Antibody edits against a Clostridium DUF3006 domain-containing protein

The target, a DUF3006 domain-containing protein from Clostridium: MMQGVIDRIEENYAVIELEKGTMINLNLSIIPPEAREGDVIIIDENNNITIDKVETENRKKLIEELIKDLWEE

The starting antibody Fv, numbered sequentially along each chain: VH: DVQLQESGPGLVKPSQSLSLTCSVTGYSITKGILWSWIRQFPGNKLEWMGYIYYDGSIDFNPSLKSRFSITRDTSKNQFFLKLNSVTTEDTATYYCTRYPQGDSLFDFWGQGTSVTVSS VL: DIQLTQTTSSLSASLGDRVTISCRASQDVIIFVNWYQQKPDGTVKLLIYYTNNLHSGVPSRFTASGSGRDYSLAISNLEQEDIATYFCQQTMEVPLTFGGGTKLEIK

Predicted structure:
């Protein structure tokens, strides 16, 4: 099982940040077409590739709360 | 259900352009799928040539760069290969294939069409 | 570019045998290896995707495994219809590349 965050999407590959900060390039065709920068992807124990929607949303909420706190000081 | 069929000339002269058509039935070429060309040389070596995305953009083998293009006609449910400036080294069997993005596999193949480049 | 090497170009085996076909990548491809069967008439079919996932309609006597750089396809209880050439293929990076093929014959 492997997890990574889509750091950026280039013309023909996606740059994925793995848990220890290692960056790998994956062919853009591997990435679900709905995927976006910041999405969390998982290669599960059956070698299926999916977007972890729960973790993606959790990361988005954390960023939104951080930005909100900066303005409310 | 899904069927792909290649068509085009079996013989092309050196320095000319090769044009092939892939006719698709049982599935719309505009739906979330990449459409691809793969060729097989004498001696069995397979080479991926490129694919066209559902939005019309392409990705291709850099070895073919300026010679190769893929286009499509969505009203006829067809996509096309054009290879310019052919040489005898382009003699091969050409396959069109379906390639689902997100799954990264060639799940349907045409029967292949033999192309000979000869004087 | 990622090169895939199938060191065995041809195999001969008997009906009912089990055979294993190997594929080695020039670099780590994580899990992104597929396997295809090409019949003598030129027809190509997907067998296995992403290391070990069996494509719909493929008999369960086909199995596969691997990780990193080393991958294999196993065929158990060989049947006459298994006469074909078998290709591995990496899908991790463009250009997509194939192994040189392993031709299986039944003696």
């Amino acid at each position: 099982m492997m997890q990574g965050v889509i750091d950026r999407i280039e013309e023909n590959y996606a740059v994925i940040e793995l848990e220890k900060g290692t960056m790998i390039n994956l062919n853009l065709s591997i990435i679900p077409p709905e995927a976006r920068e910041g999405d969390v992807i998982i290669i599960d124990e059956n070698n299926n590739i999916t977007i972890d929607k729960v973790e993606t949303e959790n990361r988005k909420k954390l960023i939104e709360e951080l930005i909100k706190d900066l303005w409310e000081e | 259900d899904v069927q792909l069929q290649e068509s085009g000339p079996g013989l092309v002269k050196p320095s000319q352009s090769l044009s092939l058509t892939c006719s698709v039935t049982g599935y719309s070429i505009t739906k979330g799928i990449l459409w691809s060309w793969i060729r097989q040389f004498p001696g069995n070596k397979l080479e991926w040539m490129g694919y066209i995305y559902y939005d019309g953009s392409i990705d291709f083998n850099p070895s073919l760069k300026s010679r190769f293009s893929i286009t499509r006609d969505t009203s006829k449910n067809q996509f096309f290969l054009k290879l310019n400036s052919v040489t005898t080294e382009d003699t091969a069997t050409y396959y069109c294939t379906r390639y689902p993005q997100g799954d990264s596999l060639f799940d349907f193949w045409g029967q292949g069409t033999s192309v000979t480049v000869s004087s | 570019d990622i090169q895939l090497t199938q060191t065995t170009s041809s195999l001969s085996a008997s009906l009912g045998d089990r055979v294993t076909i190997s594929c080695r990548a020039s670099q780590d491809v994580i899990i992104f290896v597929n396997w295809y069967q090409q019949k003598p008439d030129g027809t190509v079919k997907l067998l296995i995707y992403y290391t070990n996932n069996l494509h719909s309609g493929v008999p369960s006597r086909f199995t596969a495994s691997g990780s990193g750089r080393d991958y294999s396809l196993a065929i158990s209880n060989l049947e006459q219809e298994d006469i074909a050439t078998y290709f591995c293929q990496q899908t991790m990076e463009v250009p997509l590349t194939f192994g040189g093929g392993t031709k299986l014959e039944i003696k």

All structures and outcomes here are computed, not measured, so real binding may differ.

With the starting design as the template, or best design so far, what do heavy Tyr53Thr and light Tyr50Thr do?

Result: A predicted loss, with no reliable pose. Heavy Tyr53 only grazes the target, but light Tyr50, in CDR-L2, rests on target Ile49 and hydrogen-bonds through its backbone to target Asn47. Threonine keeps the backbone but may be too short to replace the ring.

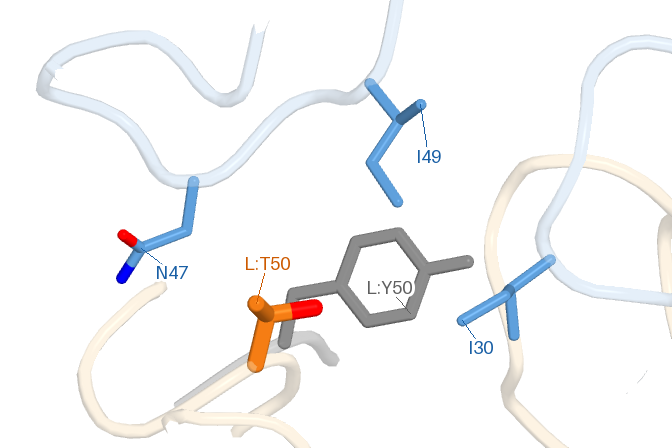
Light Tyr50Thr beside target Ile30, Asn47 and Ile49, with the old side chain gray, the new one orange and target residues blue. Dashes in these pictures mark polar contacts in a single prediction; the discussion ignores those that don't recur across predictions.

How does a candidate with heavy Tyr99Asn, light Tyr50Phe and light Met92Leu fare?

Result: It underperforms badly in silico and cannot be placed with confidence. Heavy Tyr99, in CDR-H3, packs against and hydrogen-bonds to target Ser29, while light Met92, in CDR-L3, lies against target Leu26. Both are reshaped and light Tyr50 loses its hydroxyl, so the cause cannot be singled out.

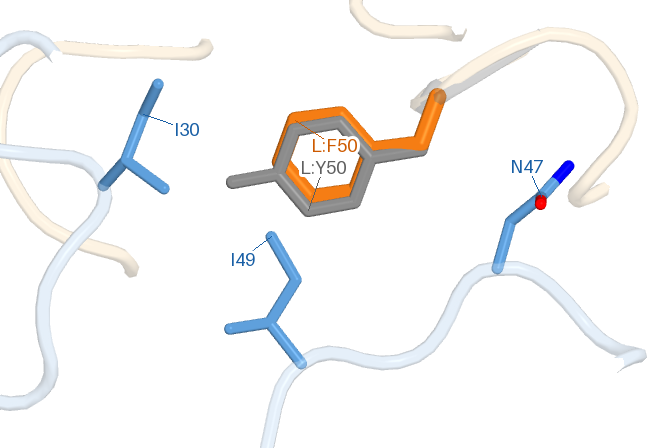
Light Tyr50Phe, overlaid on the template's pose, near target Ile30, Asn47 and Ile49.

What about heavy Tyr51Asn, heavy Asp59Glu and light Asn52Arg?

Result: A much weaker binder is expected, and its pose is uncertain. In CDR-H2, heavy Tyr51 hydrogen-bonds to target Asn27 and heavy Asp59 touches target Asn12. Light Asn52 hydrogen-bonds to target Asn47. The replacements are all polar, but their different lengths may put these partners out of register.

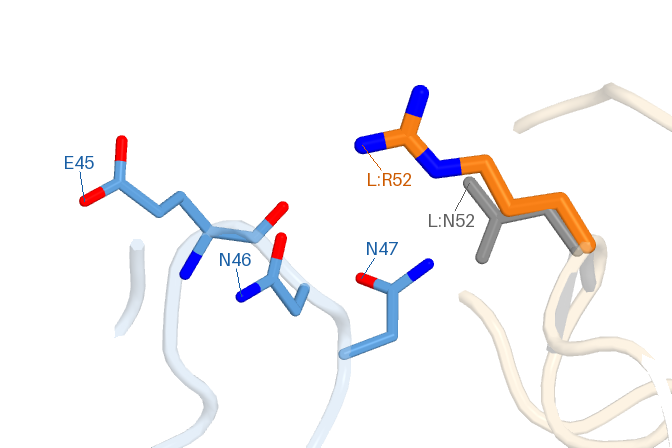
Light Asn52Arg on the template's pose, beside target Glu45, Asn46 and Asn47.

What happens with light Asn52Leu and light Met92His?

Result: The pair is predicted to impair binding, leaving no dependable pose. Leucine cannot make the side-chain hydrogen bond from light Asn52 to target Asn47. Histidine puts a polar ring where light Met92 meets target Leu26, plausibly a poor match for that hydrophobic neighbor.

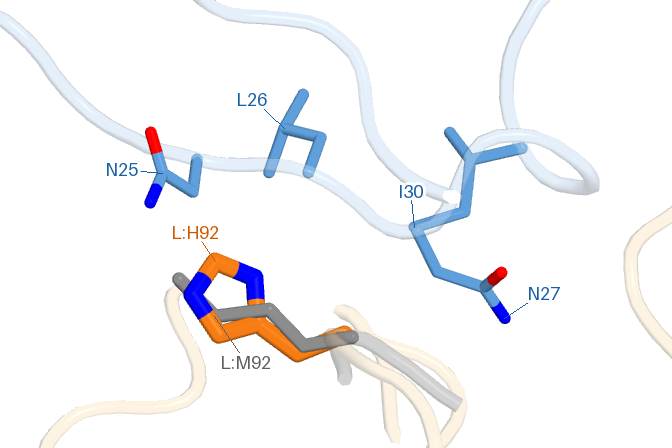
Light Met92His on the template's pose, with target Asn25, Leu26, Asn27 and Ile30.

How do light Ile30Glu and light Ile31Phe, neighbors in CDR-L1, affect the design?

Result: The predicted loss is large, and no clear pose emerges. Light Ile30 sits against target Met2, and light Ile31 against target Ile43 and Asn47. A charge beside methionine may be costly to shield from water, and the bulkier phenylalanine may crowd its site.

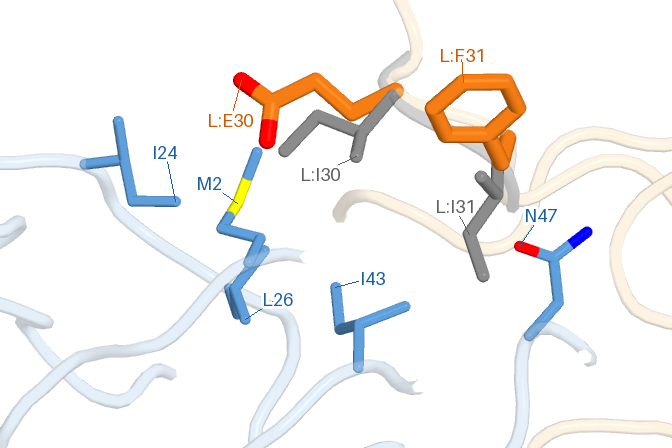
Light Ile30Glu and Ile31Phe on the template's pose, near target Met2, Ile24, Leu26, Ile43 and Asn47.

What comes of pairing heavy Tyr99Ala with light Ile31Leu?

Result: This candidate falls far short in silico, without a trustworthy pose. Alanine removes most of the side chain that meets target Ser29. Leucine is as hydrophobic as isoleucine but branches farther out, which could spoil the fit against target Ile43.

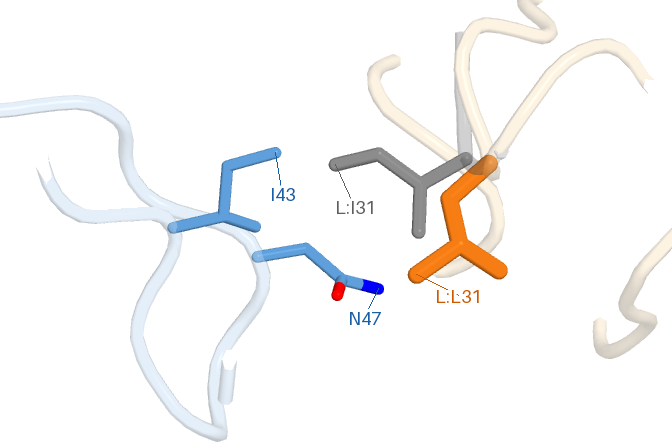
Light Ile31Leu on the template's pose, next to target Ile43 and Asn47.

And heavy Tyr53Phe with light Thr51Tyr and light Glu93Asp?

Result: Binding is predicted to suffer greatly, and the pose is unresolved. The original residues make only glancing contact: heavy Tyr53 with target Leu28 and Ser29, light Thr51 with target Asn47, and light Glu93 with target Asn25 and Asn27. These contacts do not explain so large a drop.

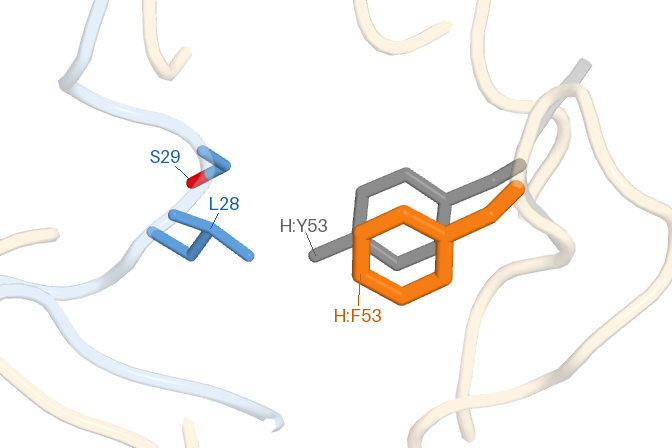
Heavy Tyr53Phe on the template's pose, near target Leu28 and Ser29.

What do heavy Gln101Arg, light Asn52Ile and light Asn53Lys do together?

Result: They bring a predicted gain, and this candidate becomes the template. Light Ile52 trades a hydrogen bond to target Asn47 for packing on target Asn46 and Asn47. Light Lys53 gives up a bond to the backbone of target Asn46, lies along Asn47 and hydrogen-bonds to Asn48. Lysine's long stem and charged tip seem suited to this asparagine-rich stretch.

In CDR-H3, Arg101 only brushes target Pro33, whereas glutamine packed on target Ser29 and Pro33 and bonded to the Leu28 backbone. Heavy Tyr99 and Ser104 gain hydrogen bonds to target Asn27, while heavy Ser104 loses those to the backbone of target Ser29 and Ile30. The light-chain contacts offer the clearer explanation, though no edit is tested alone.

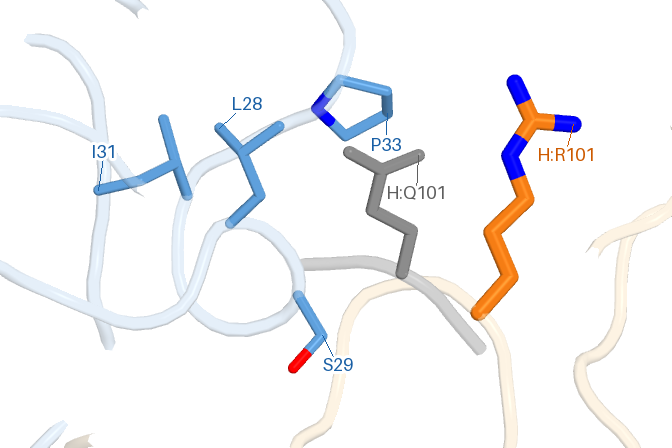
Heavy Gln101Arg with target Leu28, Ser29, Ile31 and Pro33.

How does the template respond to heavy Gly32Asp and light Met92Ile?

Result: The candidate outperforms it in silico, and both edits carry forward. In CDR-H1, aspartate makes faint contact with target Pro33, where glycine had no consistent partner. Light Ile92 retains the packing on target Leu26 and the backbone-to-backbone hydrogen bond with target Asn27. A stiffer side chain may steady that pairing, but the contacts change too little to explain the gain.

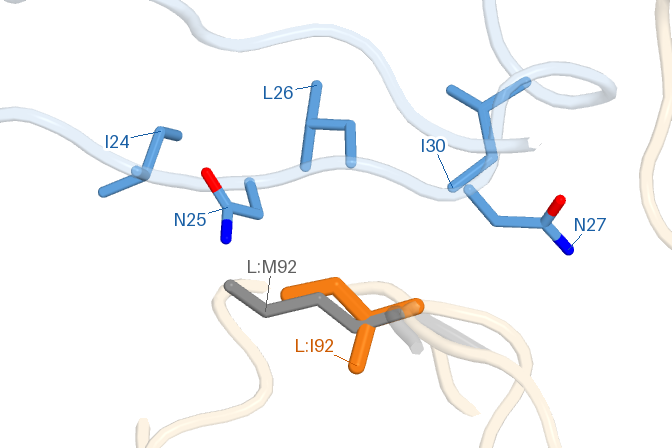
Light Met92Ile beside target Ile24, Asn25, Leu26, Asn27 and Ile30.

What follows from heavy Gly102Ile, heavy Ser104Arg and light Ile52Phe?

Result: A steep predicted loss, with no convincing pose. Heavy Gly102 skims target Ser29 and Ile30, heavy Ser104 hydrogen-bonds to target Ser29, and light Ile52 rests on target Asn46 and Asn47. Every edit adds bulk, and CDR-H3 may lack room for it beside the target's short helix.

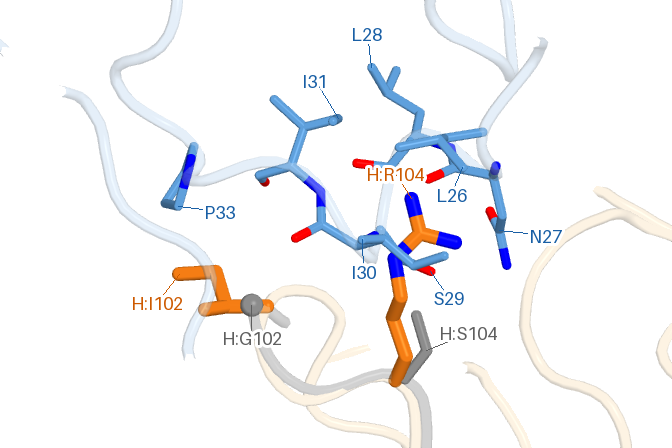
Heavy Gly102Ile and Ser104Arg on the template's pose, near target Leu26 through Ile31 and Pro33.

What is the effect of heavy Arg101Tyr, light Ile30Met and light Ile92Leu?

Result: The candidate is expected to be a far weaker binder, and its placement is unreliable. In this template, heavy Arg101 packs against target Pro33, light Ile30 against target Met2 and light Ile92 against target Leu26. All the replacements can make nonpolar contacts, so shape, or arginine's charge, may matter more than hydrophobicity alone.

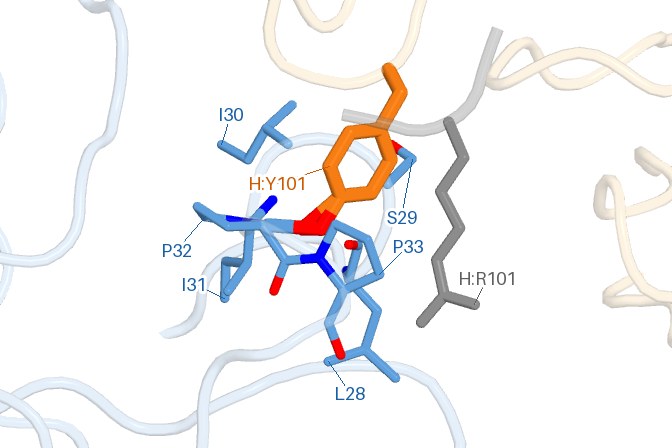
Heavy Arg101Tyr with target Leu28 through Pro33.

How about light Phe32Tyr, light Tyr50Ile and light Glu93Gln?

Result: These are predicted to impair binding severely, and no firm pose remains. Light Phe32 nestles among target Leu26, Ile30, Ile43 and Ile49, where an added hydroxyl would probably lack a partner. Light position 50 also loses its ring beside target Ile49. Light Glu93 has only marginal contact with target Asn27.

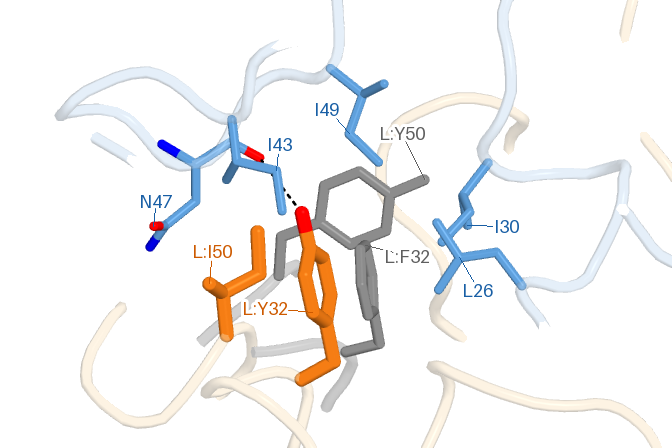
Light Phe32Tyr and Tyr50Ile among target Leu26, Ile30, Ile43, Asn47 and Ile49.

What do heavy Tyr99Ile and heavy Leu105Pro, both in CDR-H3, produce?

Result: A stronger binder is expected, and it takes over as the template. Heavy Ile99 gives up tyrosine's hydrogen bonds to target Asn27 and Ser29 but still packs on Ser29. Heavy Leu34 now meets target Ser29 too, heavy Asp32 settles against target Pro33, and heavy Tyr51 bonds to target Asn27.

Neither leucine nor proline at heavy 105 holds a target contact, so any effect there is probably through loop shape. Since asparagine and alanine at heavy 99 appear in losing candidates, a medium-sized hydrophobic residue may suit it, though the credit cannot be divided.

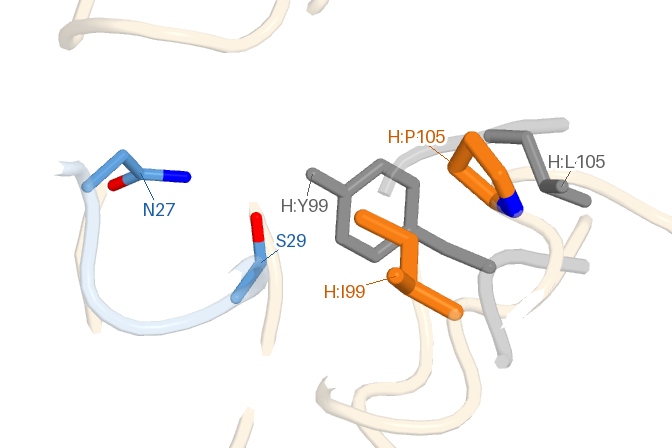
Heavy Tyr99Ile and Leu105Pro with target Asn27 and Ser29.

Where do heavy Asp32Ser, light Ile30His and light Ile92Phe leave the design?

Result: Far behind the template in silico, with its pose in doubt. Serine shortens the side chain touching target Pro33. Rings replace the isoleucines against target Met2 and Leu26, and may fit poorly along those target strands.

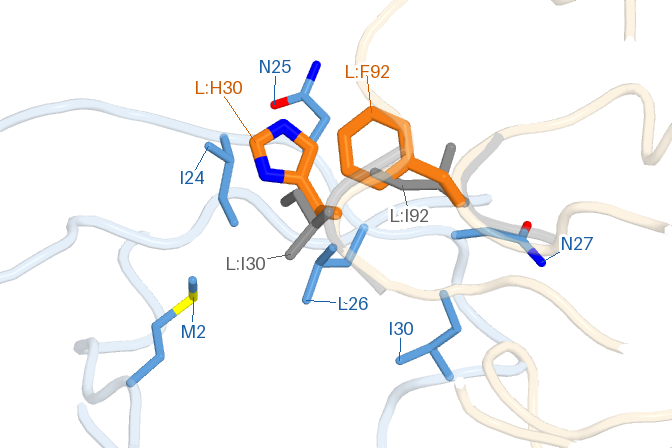
Light Ile92Phe and Ile30His on the template's pose, near target Met2, Ile24 through Asn27 and Ile30.

What if heavy Asp32Leu is combined with light Tyr50Ile?

Result: The predicted loss is severe, and the binder cannot be positioned reliably. Leucine could in principle pack on target Pro33 as aspartate does. Light Tyr50Ile appears in another losing candidate, which casts suspicion on removing the ring from target Ile49 without clearing the heavy edit.

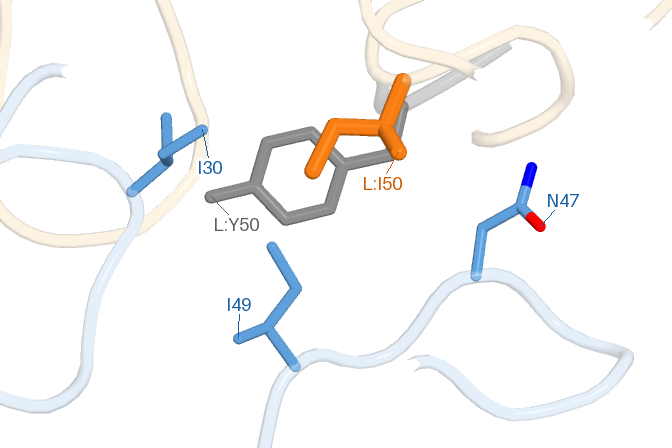
Light Tyr50Ile near target Ile30, Asn47 and Ile49.

How do heavy Asp32Glu and light Ile92Pro compare with the template?

Result: They underperform in silico. Heavy Glu32 still rests on target Pro33. Light Pro92 keeps the backbone hydrogen bond with target Asn27 but no longer packs on target Leu26. New packing, of heavy Arg101 on target Ser29 and light Thr91 on target Ile30, apparently fails to compensate. This suggests that light 92 matters for its side chain as well as its backbone.

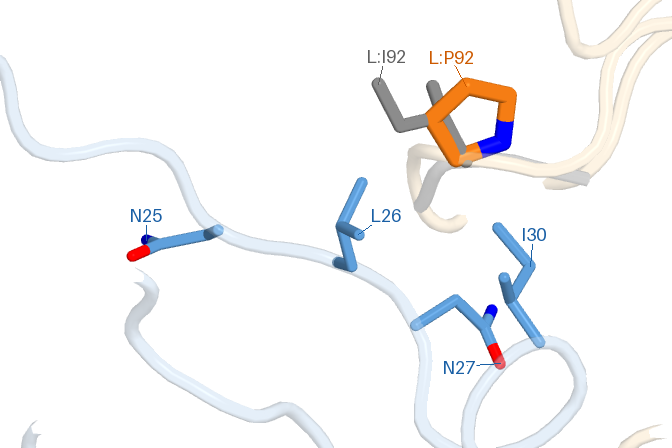
Light Ile92Pro beside target Asn25, Leu26, Asn27 and Ile30.

What happens when heavy Pro100Arg accompanies the reversions light Ile52Asn and light Lys53Asn?

Result: A large loss is predicted, and the binder shifts position. Heavy Pro100 only grazed target Ser29, whereas arginine packs on target Leu70 and forms a salt bridge with target Glu72. Light 52 and 53 leave target Asn46, Asn47 and Asn48 for faint contacts around target Ile63, and light Ile31 loses target Ile43. The salt bridge seems a poor exchange for the original site.

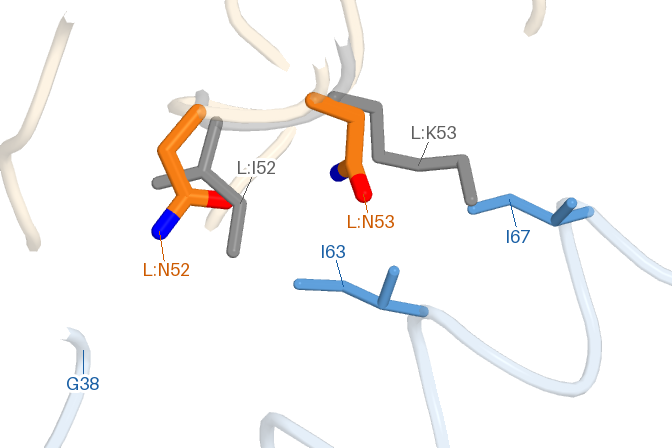
Light Lys53Asn and Ile52Asn, with the earlier binder laid onto the new pose, near target Gly38, Ile63 and Ile67.

What do light Phe32Leu and light Ile52Tyr yield?

Result: A much weaker binder is expected, with no well-defined pose. Leucine may underfill the space among target Leu26, Ile30, Ile43 and Ile49, while tyrosine may be too bulky beside target Asn46 and Asn47.

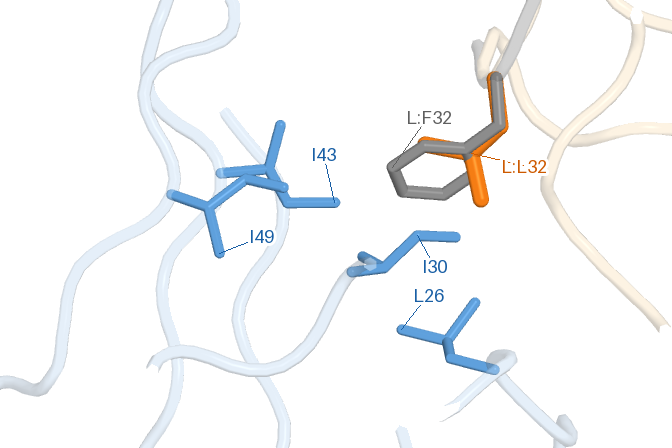
Light Phe32Leu on the template's pose, among target Leu26, Ile30, Ile43 and Ile49.

The best design overall carries heavy Gly32Asp, Tyr99Ile, Gln101Arg and Leu105Pro, with light Asn52Ile, Asn53Lys and Met92Ile. It far outperforms the starting design in silico, and its interface is predicted with confidence.

Its sequence: VH: DVQLQESGPGLVKPSQSLSLTCSVTGYSITKDILWSWIRQFPGNKLEWMGYIYYDGSIDFNPSLKSRFSITRDTSKNQFFLKLNSVTTEDTATYYCTRIPRGDSPFDFWGQGTSVTVSS VL: DIQLTQTTSSLSASLGDRVTISCRASQDVIIFVNWYQQKPDGTVKLLIYYTIKLHSGVPSRFTASGSGRDYSLAISNLEQEDIATYFCQQTIEVPLTFGGGTKLEIK

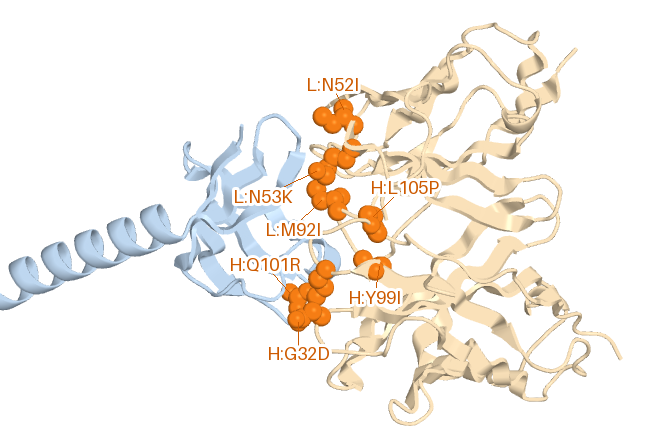
The whole final complex, with the target pale blue, the binder pale orange and side chains that differ from the start as orange spheres.

The predictions favor close nonpolar packing from the light chain: Phe32 among target Leu26, Ile30, Ile43 and Ile49, and Tyr50 on target Ile49. They favor isoleucine at light 30, 31 and 92, against target Met2, Ile43 and Leu26 respectively, with the light 92 backbone bonded to target Asn27. Along target Asn46 to Asn48, they favor a compact hydrophobic residue at light 52 and a long hydrogen-bond donor at light 53.

On the heavy chain, the favored arrangement surrounds target Ser29 with Leu34, Ile99 and the backbone of Gly102, supported perhaps by Pro105. Heavy Asp32 and Arg101 meet target Pro33, and in the final model the arginine also hydrogen-bonds to the backbone of target Leu28 and Ile31. Heavy Tyr51 and Asp59 supply hydrogen bonds to target Asn27 and Asn12.

The predictions argue against polar groups on the hydrophobic patch, replacing light Phe32 or Tyr50, extra bulk at heavy 102 and 104 or light 52, and treating leucine as interchangeable with isoleucine. Because every candidate combines edits, these preferences are inferred from patterns and are not established for any single position.